Scientist: The site on this target poses a mixed problem. A greasy helical face asks for snug, oily side chains, yet acidic residues, a lysine and exposed loop backbone lie around it and ask for charge and hydrogen bonds. The target is a transcriptional regulator from Anoxybacillus, and the binder is a nanobody.
Target sequence: MKFASKSEEIKFYVLEFLADGQEHSREEIKEYVMKRASHSDFTEGTFAGSLYDLAQRKKIESVRRGVYRINDIRNQDAHHKDYDPQKETLHDKCVAILNNTIKELRQTANEIDILDVSQEDLRLITQIKEVISSLQRHIQSFEK
Starting nanobody: EVQLVESGGGLVQAGGSLRLSCVASGIGFNLLLVAWYRQPPGNERDWVATIGPPTTRYADSVKGRFTVSRDNAKNTLYLQMNSLEPEDTATYYCWDIPLNIWGQGTLVTVSS

Co-folded model of the target and the binder:
Amino acid sequence: MKFASKSEEIKFYVLEFLADGQEHSREEIKEYVMKRASHSDFTEGTFAGSLYDLAQRKKIESVRRGVYRINDIRNQDAHHKDYDPQKETLHDKCVAILNNTIKELRQTANEIDILDVSQEDLRLITQIKEVISSLQRHIQSFEK
Amino acid sequence: EVQLVESGGGLVQAGGSLRLSCVASGIGFNLLLVAWYRQPPGNERDWVATIGPPTTRYADSVKGRFTVSRDNAKNTLYLQMNSLEPEDTATYYCWDIPLNIWGQGTLVTVSS
């Protein structure tokens, strides 16, 4: 797997290791990441910063000094809207933008349809629907 | 938004097998880092397995009996459960970890 940065690679493997929901020491986490990461030459600062970022985003929690656990297992299903993984890759960020654009285009097309429909409006609605279909095909292509 | 939908649960006798599916629906992402969890009646959710390239990890209680696989063409993860025991009775959930999205769950009941 290819990652956009050392920090993103570290975060992925931290989450993978902590996905078991158990408490793990910082040292155990670091050893796991070092065995898996393509660039095991990351600095202590980059590793510490990656853990800090995951904790700030509430993906993991420090249950006590030097011991971590994944945070989102229990009653946090309602918090997924505040979750923002798109900082990790340009691909994910672009896909999220495209999905939101599709949503807004559909809303706009439906509102025009309700209020006042001219021949020019019908052509525009048709073109918007074609654009939405094209964006959906491109999103699918990006998933390869 | 991405939604996860589990399916394939049901009633099965001890020793039997079931295959669960987890499908990402809506405008989608690849299911890159996903865990299966289960919630026995009256208990908290327990980890079952995690799939993320290049590895798959399993809880000790299911190792050798359960297998996770991926069908990239269908954007679907599977949990193959063999040699089921009454203790495997639970609602099974898939969890997209980076997106922090859980499915609604599918109930598996294993009778003796």
Numbering runs sequentially along each chain. How far can we trust what follows?

Colleague: Structures and binding effects alike come from computation, so treat them as reasoned guesses, not measurements. In the starting model, the nanobody's Leu33, Thr50 and Ile97 cover the target's Phe12, Leu15 and Ala19, Arg57 pairs with Asp20, and Trp95, Asn100 and Trp102 hold the loop around Asp72 and Ile73. That design is our first reference.

Scientist: The first variant combines p.Ile27Leu in CDR1 with p.Leu99Phe in CDR3. Neither old side chain has a steady target contact. Which way does predicted affinity move?

Colleague: Neither direction; affinity is likely unchanged, and the reference stays. Leu27 still touches nothing steadily, and Phe99 only grazes the target's Asp84 and Lys87. The pose shifts, and Trp95, Asn100 and Trp102 lose contacts with Asp72. Perhaps the new ring finds too little greasy surface to add anything.

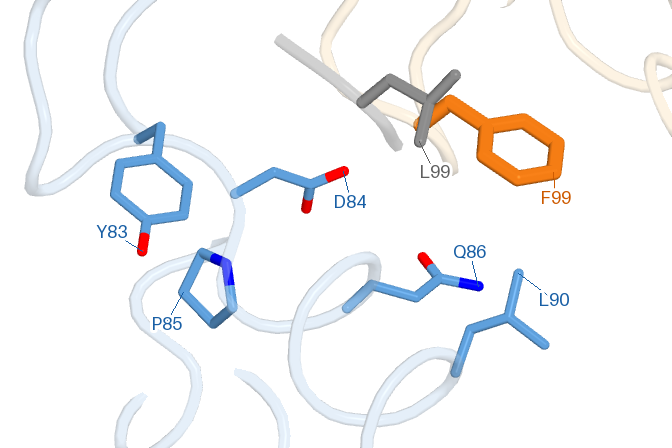
p.Leu99Phe in close-up, with the old side chain gray, the new one orange and the target's residues, including Tyr83, Asp84 and Pro85, blue. Throughout, dashed lines are the polar contacts of just the one model drawn; the description keeps to bonds found in a majority of the models.

Scientist: Next, p.Ile27Asn comes with p.Leu33Ile, both in CDR1. Ile27 is still without a steady contact, but Leu33 packs against the target's Phe12, Leu15 and Glu16. Which is predicted to bind more tightly, variant or reference?

Colleague: The reference does, by a plain margin, so it stays. The model gives no trustworthy placement for either new residue. Isoleucine is as oily as leucine but branches differently, so it may fit the helix less well. Asn27 arrives at the same time, so the blame can't be assigned.

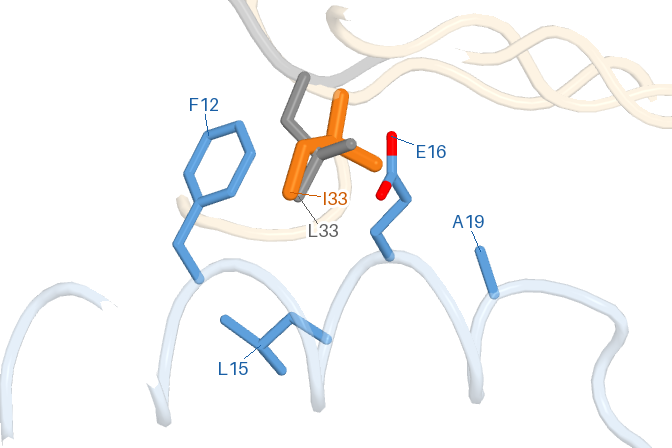
p.Leu33Ile in close-up, with the target's Phe12, Leu15, Glu16 and Ala19.

Scientist: In CDR3, p.Asn100Tyr is paired with p.Ile101Pro. Asn100 hydrogen-bonds to the target's Asp72 and packs against it; Ile101 has no steady contact. Is predicted binding increased, decreased or unchanged?

Colleague: Decreased, and by a large amount; the reference stays. The interface can't be modelled with confidence, so there are no new contacts to read. A bulky tyrosine in place of a small amide may crowd the spot beside Asp72, though the proline could matter as much.

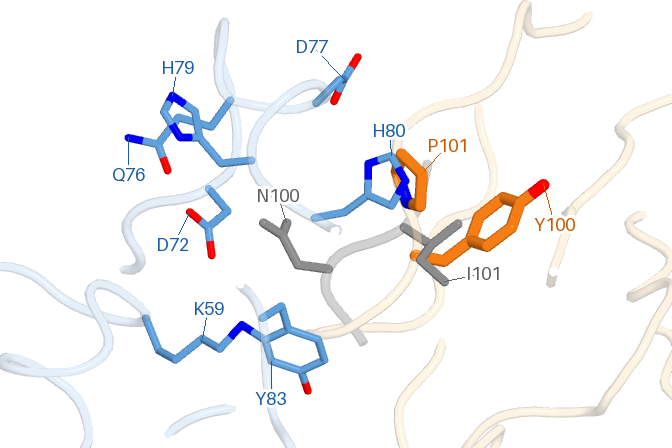
p.Asn100Tyr and p.Ile101Pro, laid onto the earlier design's pose, near the target's Asp72, His79 and Tyr83.

Scientist: This variant has three replacements: p.Ile27Leu again, p.Gly52Lys in CDR2 and p.Pro98Asp in CDR3. Ile27 is idle, Gly52 brushes the target's Phe12 and Glu16, and Pro98 brushes Lys59. Where does affinity go?

Colleague: Downward; affinity likely drops a great deal, and the reference is kept. No reliable contacts emerge for the new residues. By charge alone, an aspartate near Lys59 and a lysine near Glu16 both look reasonable, so the contacts don't explain the fall.

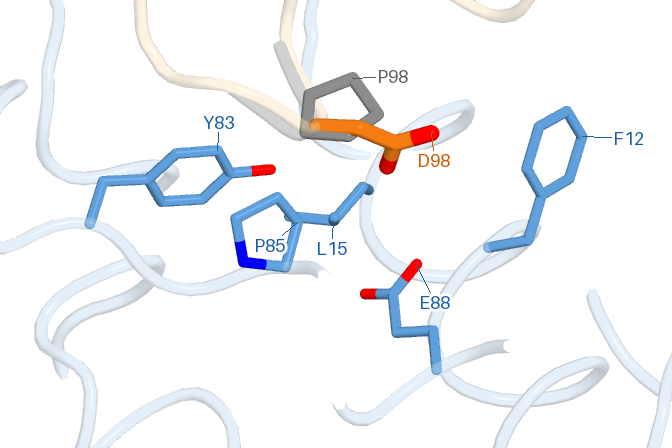
p.Pro98Asp, laid onto the earlier design's pose, near the target's Phe12, Leu15, Tyr83 and Glu88.

Scientist: Another triple: p.Gly28Phe and p.Asn30Arg in CDR1, with p.Thr55Val in CDR2. The two CDR1 residues make no steady contact, while Thr55 hydrogen-bonds to the target's Glu16 and packs against Arg36. Variant or reference?

Colleague: The reference, which is predicted to bind far more tightly and stays in place. Again the new side chains can't be placed with confidence. Valine matches threonine in size but has no hydroxyl, so the bond to Glu16 is probably gone. The two CDR1 replacements may contribute too.

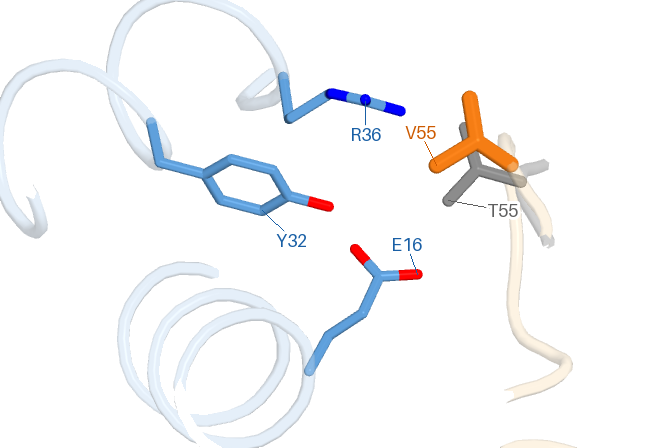
p.Thr55Val, laid onto the earlier design's pose, beside the target's Glu16, Tyr32 and Arg36.

Scientist: Now p.Gly28Glu with p.Arg57Ser. Gly28 touches nothing steadily. Arg57, in CDR2, forms a salt bridge with the target's Asp20 and hydrogen-bonds to the backbone of Glu16 and Phe17. How would you classify the effect?

Colleague: Decreased, by a plain predicted margin; the reference holds. The new contacts are too uncertain to describe. Serine is short and uncharged, so it can't replace arginine's salt bridge, a likely part of the loss. Glu28 keeps that from being a clean test.

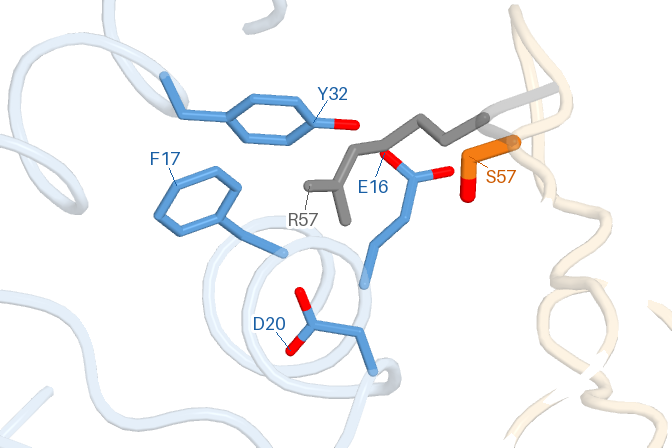
p.Arg57Ser in close-up, with the target's Glu16, Phe17, Asp20 and Tyr32.

Scientist: A single replacement this time: p.Pro98Arg in CDR3, where the proline only brushes the target's Lys59. Which direction?

Colleague: Upward; affinity likely rises, and this variant becomes the reference. Residue 98 now hydrogen-bonds to Lys59 through its own backbone. The pose shifts, costing Arg57 its bond to the Glu16 backbone and Trp95 and Trp102 their contacts with Asp72. Proline has no backbone N-H to offer and arginine does, which may help, though the contacts alone don't settle it.

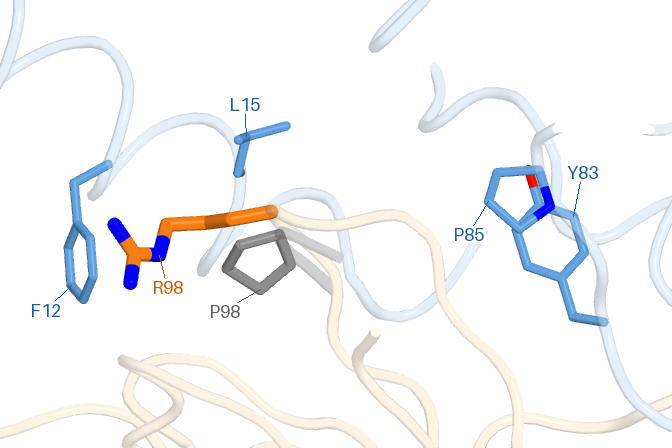
p.Pro98Arg in close-up, with the target's Phe12, Leu15, Tyr83 and Pro85.

Scientist: With Arg98 in place, p.Trp95Tyr and p.Ile97Phe alter two more CDR3 positions. Trp95 packs on the target's Ile70, and Ile97 on Leu15 and Ala19. Which is predicted to bind better?

Colleague: The reference, by a large margin, so it stays. Neither new ring has a dependable position. Tyrosine covers less greasy surface than tryptophan, while phenylalanine is bulkier than isoleucine and may not fit beside small Ala19. The pair can't be separated.

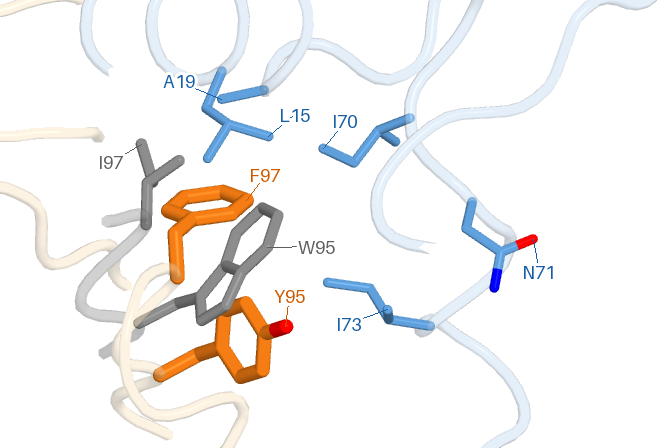
p.Trp95Tyr and p.Ile97Phe in close-up, with the target's Leu15, Ala19, Ile70 and Ile73.

Scientist: The next variant joins p.Thr50Tyr and p.Arg57Gly in CDR2 to p.Ile97Leu in CDR3. Thr50 packs on the target's Ala19, as does Ile97, which also covers Leu15. Arg57 keeps its salt bridge with Asp20, bonds to the Phe17 backbone and packs on Phe17 and Tyr32. Increased, decreased or unchanged?

Colleague: Decreased, strongly, in the prediction; the reference remains. The model can't settle on new contacts. Glycine has no side chain, so everything Arg57's side chain does must go, which probably hurts. How much Tyr50 and Leu97 add is unknown.

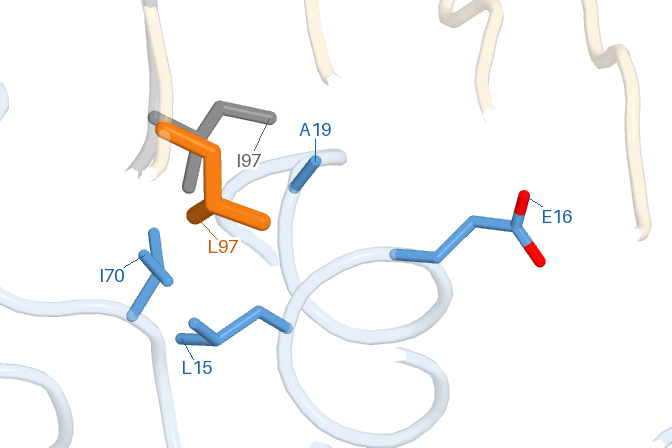
p.Ile97Leu, laid onto the earlier design's pose, near the target's Leu15, Glu16, Ala19 and Ile70.

Scientist: Consider p.Asn30Asp in CDR1 with p.Pro54Phe in CDR2. Asn30 has no steady contact, and Pro54 just grazes the target's Tyr13. Which way?

Colleague: Upward; affinity likely rises, and both replacements carry forward in a new reference. Phe54 packs on the target's Met1, and neighbouring Pro53 gains Phe12 as the pose shifts. Asp30 still touches nothing steadily. A large greasy ring suits Met1, a plausible source of the gain, but the pair isn't split.

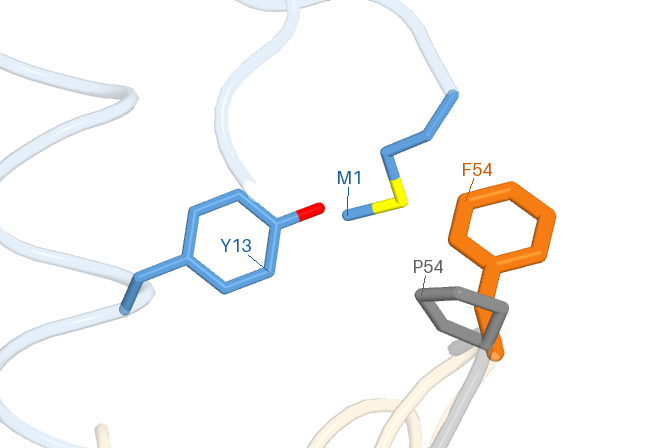
p.Pro54Phe, with the old binder laid onto the new pose, near the target's Met1 and Tyr13.

Scientist: Three polar swaps follow: p.Thr50Ser, p.Thr55Ser and p.Arg98Asn. Thr50 packs on the target's Ala19, Thr55 lightly touches Glu16, Tyr32 and Arg36, and Arg98 packs on Phe12 while its backbone bonds to Lys59. Variant or reference?

Colleague: The reference, predicted to be far tighter, and it stays. Ser55 hydrogen-bonds to Glu16 and Tyr32, and Arg57 regains the Glu16 backbone. Yet Ser50 only skims Ala19, and Asn98 keeps the backbone bond to Lys59 without the packing on Phe12. The smaller side chains may cover too little surface, though the blame is shared among three.

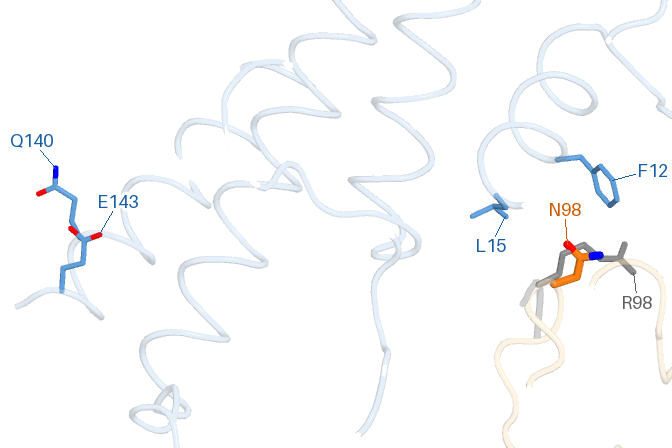
p.Arg98Asn in close-up, with the target's Phe12, Leu15, Gln140 and Glu143.

Scientist: Another triple: p.Pro53Leu in CDR2, with p.Ile97Val and p.Leu99Arg in CDR3. Pro53 packs on the target's Met1 and Phe12, Ile97 on Leu15 and Ala19, and Leu99 on nothing steady. How do you classify it?

Colleague: Increased, by a plain predicted margin; all three carry forward as the new reference. Leu53 covers Met1, Phe3 and Phe12. Val97 keeps Ala19 and adds a backbone hydrogen bond to Lys59, Arg99 packs on Tyr83, and Trp95 and Asn100 pack on Asp72. Phe54 loses Met1 as the pose shifts. Leucine's greasy reach over Phe3 may help, but no single replacement earns the credit.

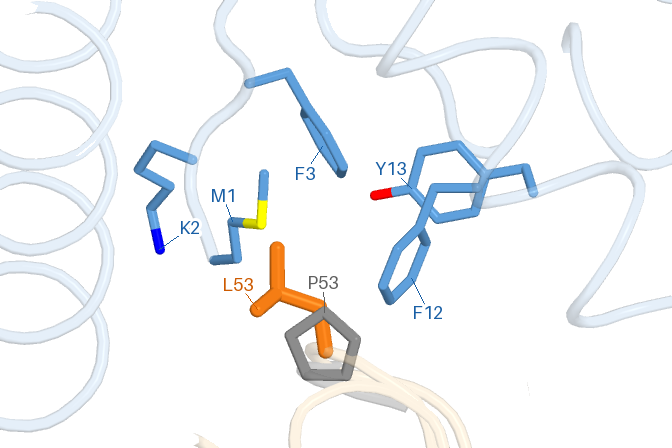
p.Pro53Leu, with the old binder laid onto the new pose, near the target's Met1, Phe3 and Phe12.

Scientist: Now p.Asp30Tyr alone, in CDR1. Asp30 makes no steady contact with the target. Which direction?

Colleague: Downward; affinity likely drops by a plain margin, and the reference keeps Asp30. Tyr30 has no steady contact either, although the pose shifts. The contacts don't explain this result.

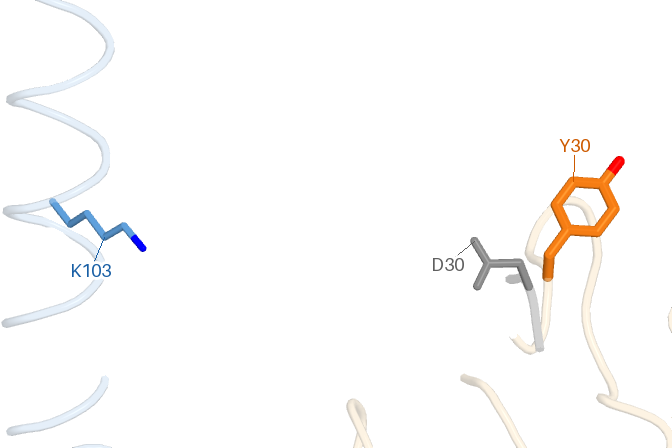
p.Asp30Tyr in close-up, with the target's Lys103.

Scientist: Also in CDR1, p.Leu32Glu replaces a leucine that packs on the target's Met1 and Phe12. Which binds more tightly in the prediction?

Colleague: Neither; they look equivalent, so the reference is unchanged. Glu32 still packs on Met1 but gives up Phe12, and Thr50 loses Ala19 as the pose shifts. Those losses would suggest a penalty, so the even result isn't explained by the contacts.

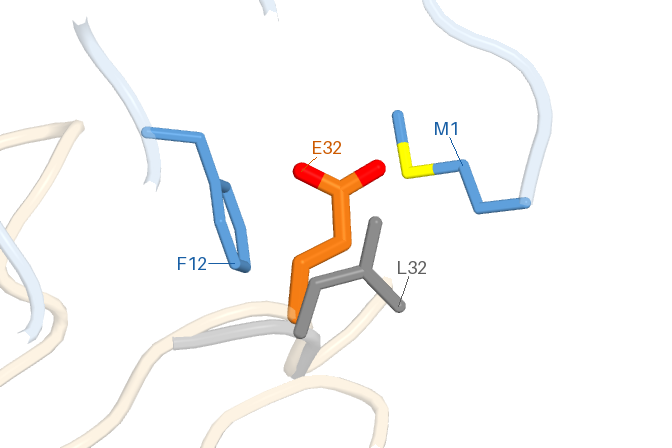
p.Leu32Glu, with the old binder laid onto the new pose, near the target's Met1 and Phe12.

Scientist: p.Leu31Lys in CDR1 comes with p.Phe54Asp in CDR2. In the reference, neither old residue has a steady contact. What is the effect?

Colleague: Unchanged, as predicted; the reference stays. Lys31 packs on the target's Lys2 and hydrogen-bonds to its backbone, Asp54 forms a salt bridge with Lys2, and Thr55 packs on Glu16. But Leu32 lets go of Met1 and Phe12, and Thr50 of Ala19. The polar gains may simply be paid for in greasy packing.

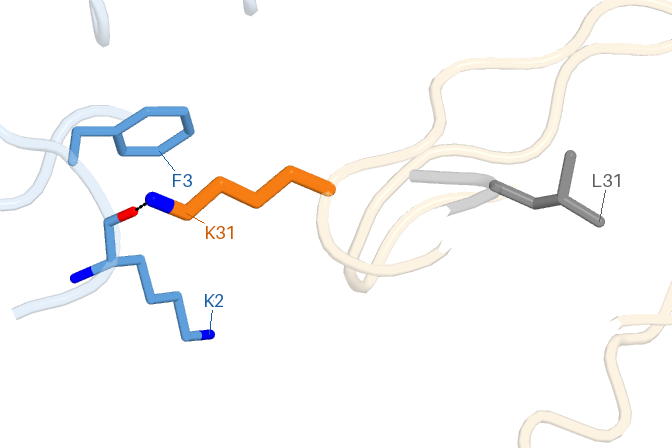
p.Leu31Lys, with the old binder laid onto the new pose, near the target's Lys2 and Phe3.

Scientist: And p.Leu31Lys by itself, with Phe54 kept? Leu31 is still the residue without a steady contact.

Colleague: Neither direction; affinity is likely unchanged, and the reference stands. Lys31 packs on the target's Met1 and Phe3 and hydrogen-bonds to the Lys2 backbone. Asp30 packs on Met1, while Arg98 pairs with Glu8 and packs on Pro85. Leu32 again loses Met1 and Phe12, which may offset the gains.

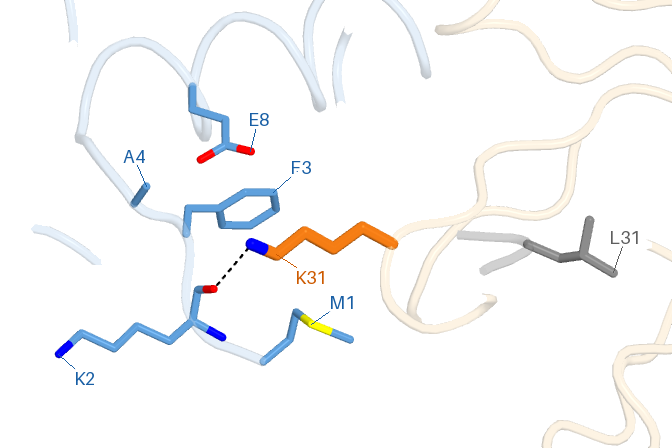
p.Leu31Lys, with the old binder laid onto the new pose, near the target's Met1, Lys2, Phe3 and Glu8.

Scientist: So which design finishes on top?

Colleague: The variant that brought in Leu53, Val97 and Arg99, on top of Arg98, Asp30 and Phe54. It is predicted to bind far better than the start, with a confidently modelled interface.
Final design: EVQLVESGGGLVQAGGSLRLSCVASGIGFDLLLVAWYRQPPGNERDWVATIGLFTTRYADSVKGRFTVSRDNAKNTLYLQMNSLEPEDTATYYCWDVRRNIWGQGTLVTVSS

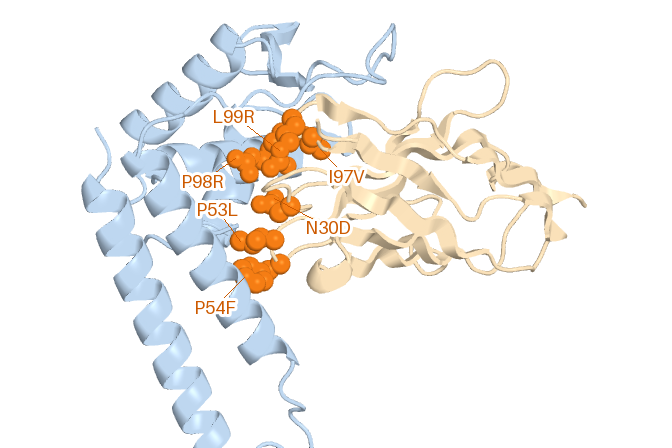
The whole final complex, with the target pale blue, the binder pale orange, and the side chains that differ from the start as orange spheres.

Scientist: What does this target want from a binder, then?

Colleague: The predictions favor greasy side chains against the helix and the chain's start: Leu33 over Phe12 and Leu15, Leu53 over Met1, Phe3 and Phe12, and a compact residue at 97 beside Ala19. Valine appears there in an improved variant, while phenylalanine and leucine appear only in much weaker ones, always with other changes.

They also favor keeping Arg57 for Asp20 and the Phe17 backbone; both variants that lose it fall. Trp95, Asn100 and Trp102 hold the loop at Ile70, Asp72 and Ile73, and the variants that replace Trp95 or Asn100 drop sharply, though never as single changes. At 98, arginine is the clearest lesson, since it improves the prediction alone; aspartate and asparagine sit in far weaker combinations.

Scientist: And what should be avoided?

Colleague: Shrinking or swapping Thr50 and Thr55 looks risky, though those changes are never isolated. Tyrosine at 30 is disfavored on its own, for reasons the contacts don't show. Positions 31 and 32 look tolerant: a new polar contact there brings no predicted gain when packing on Phe12 is lost.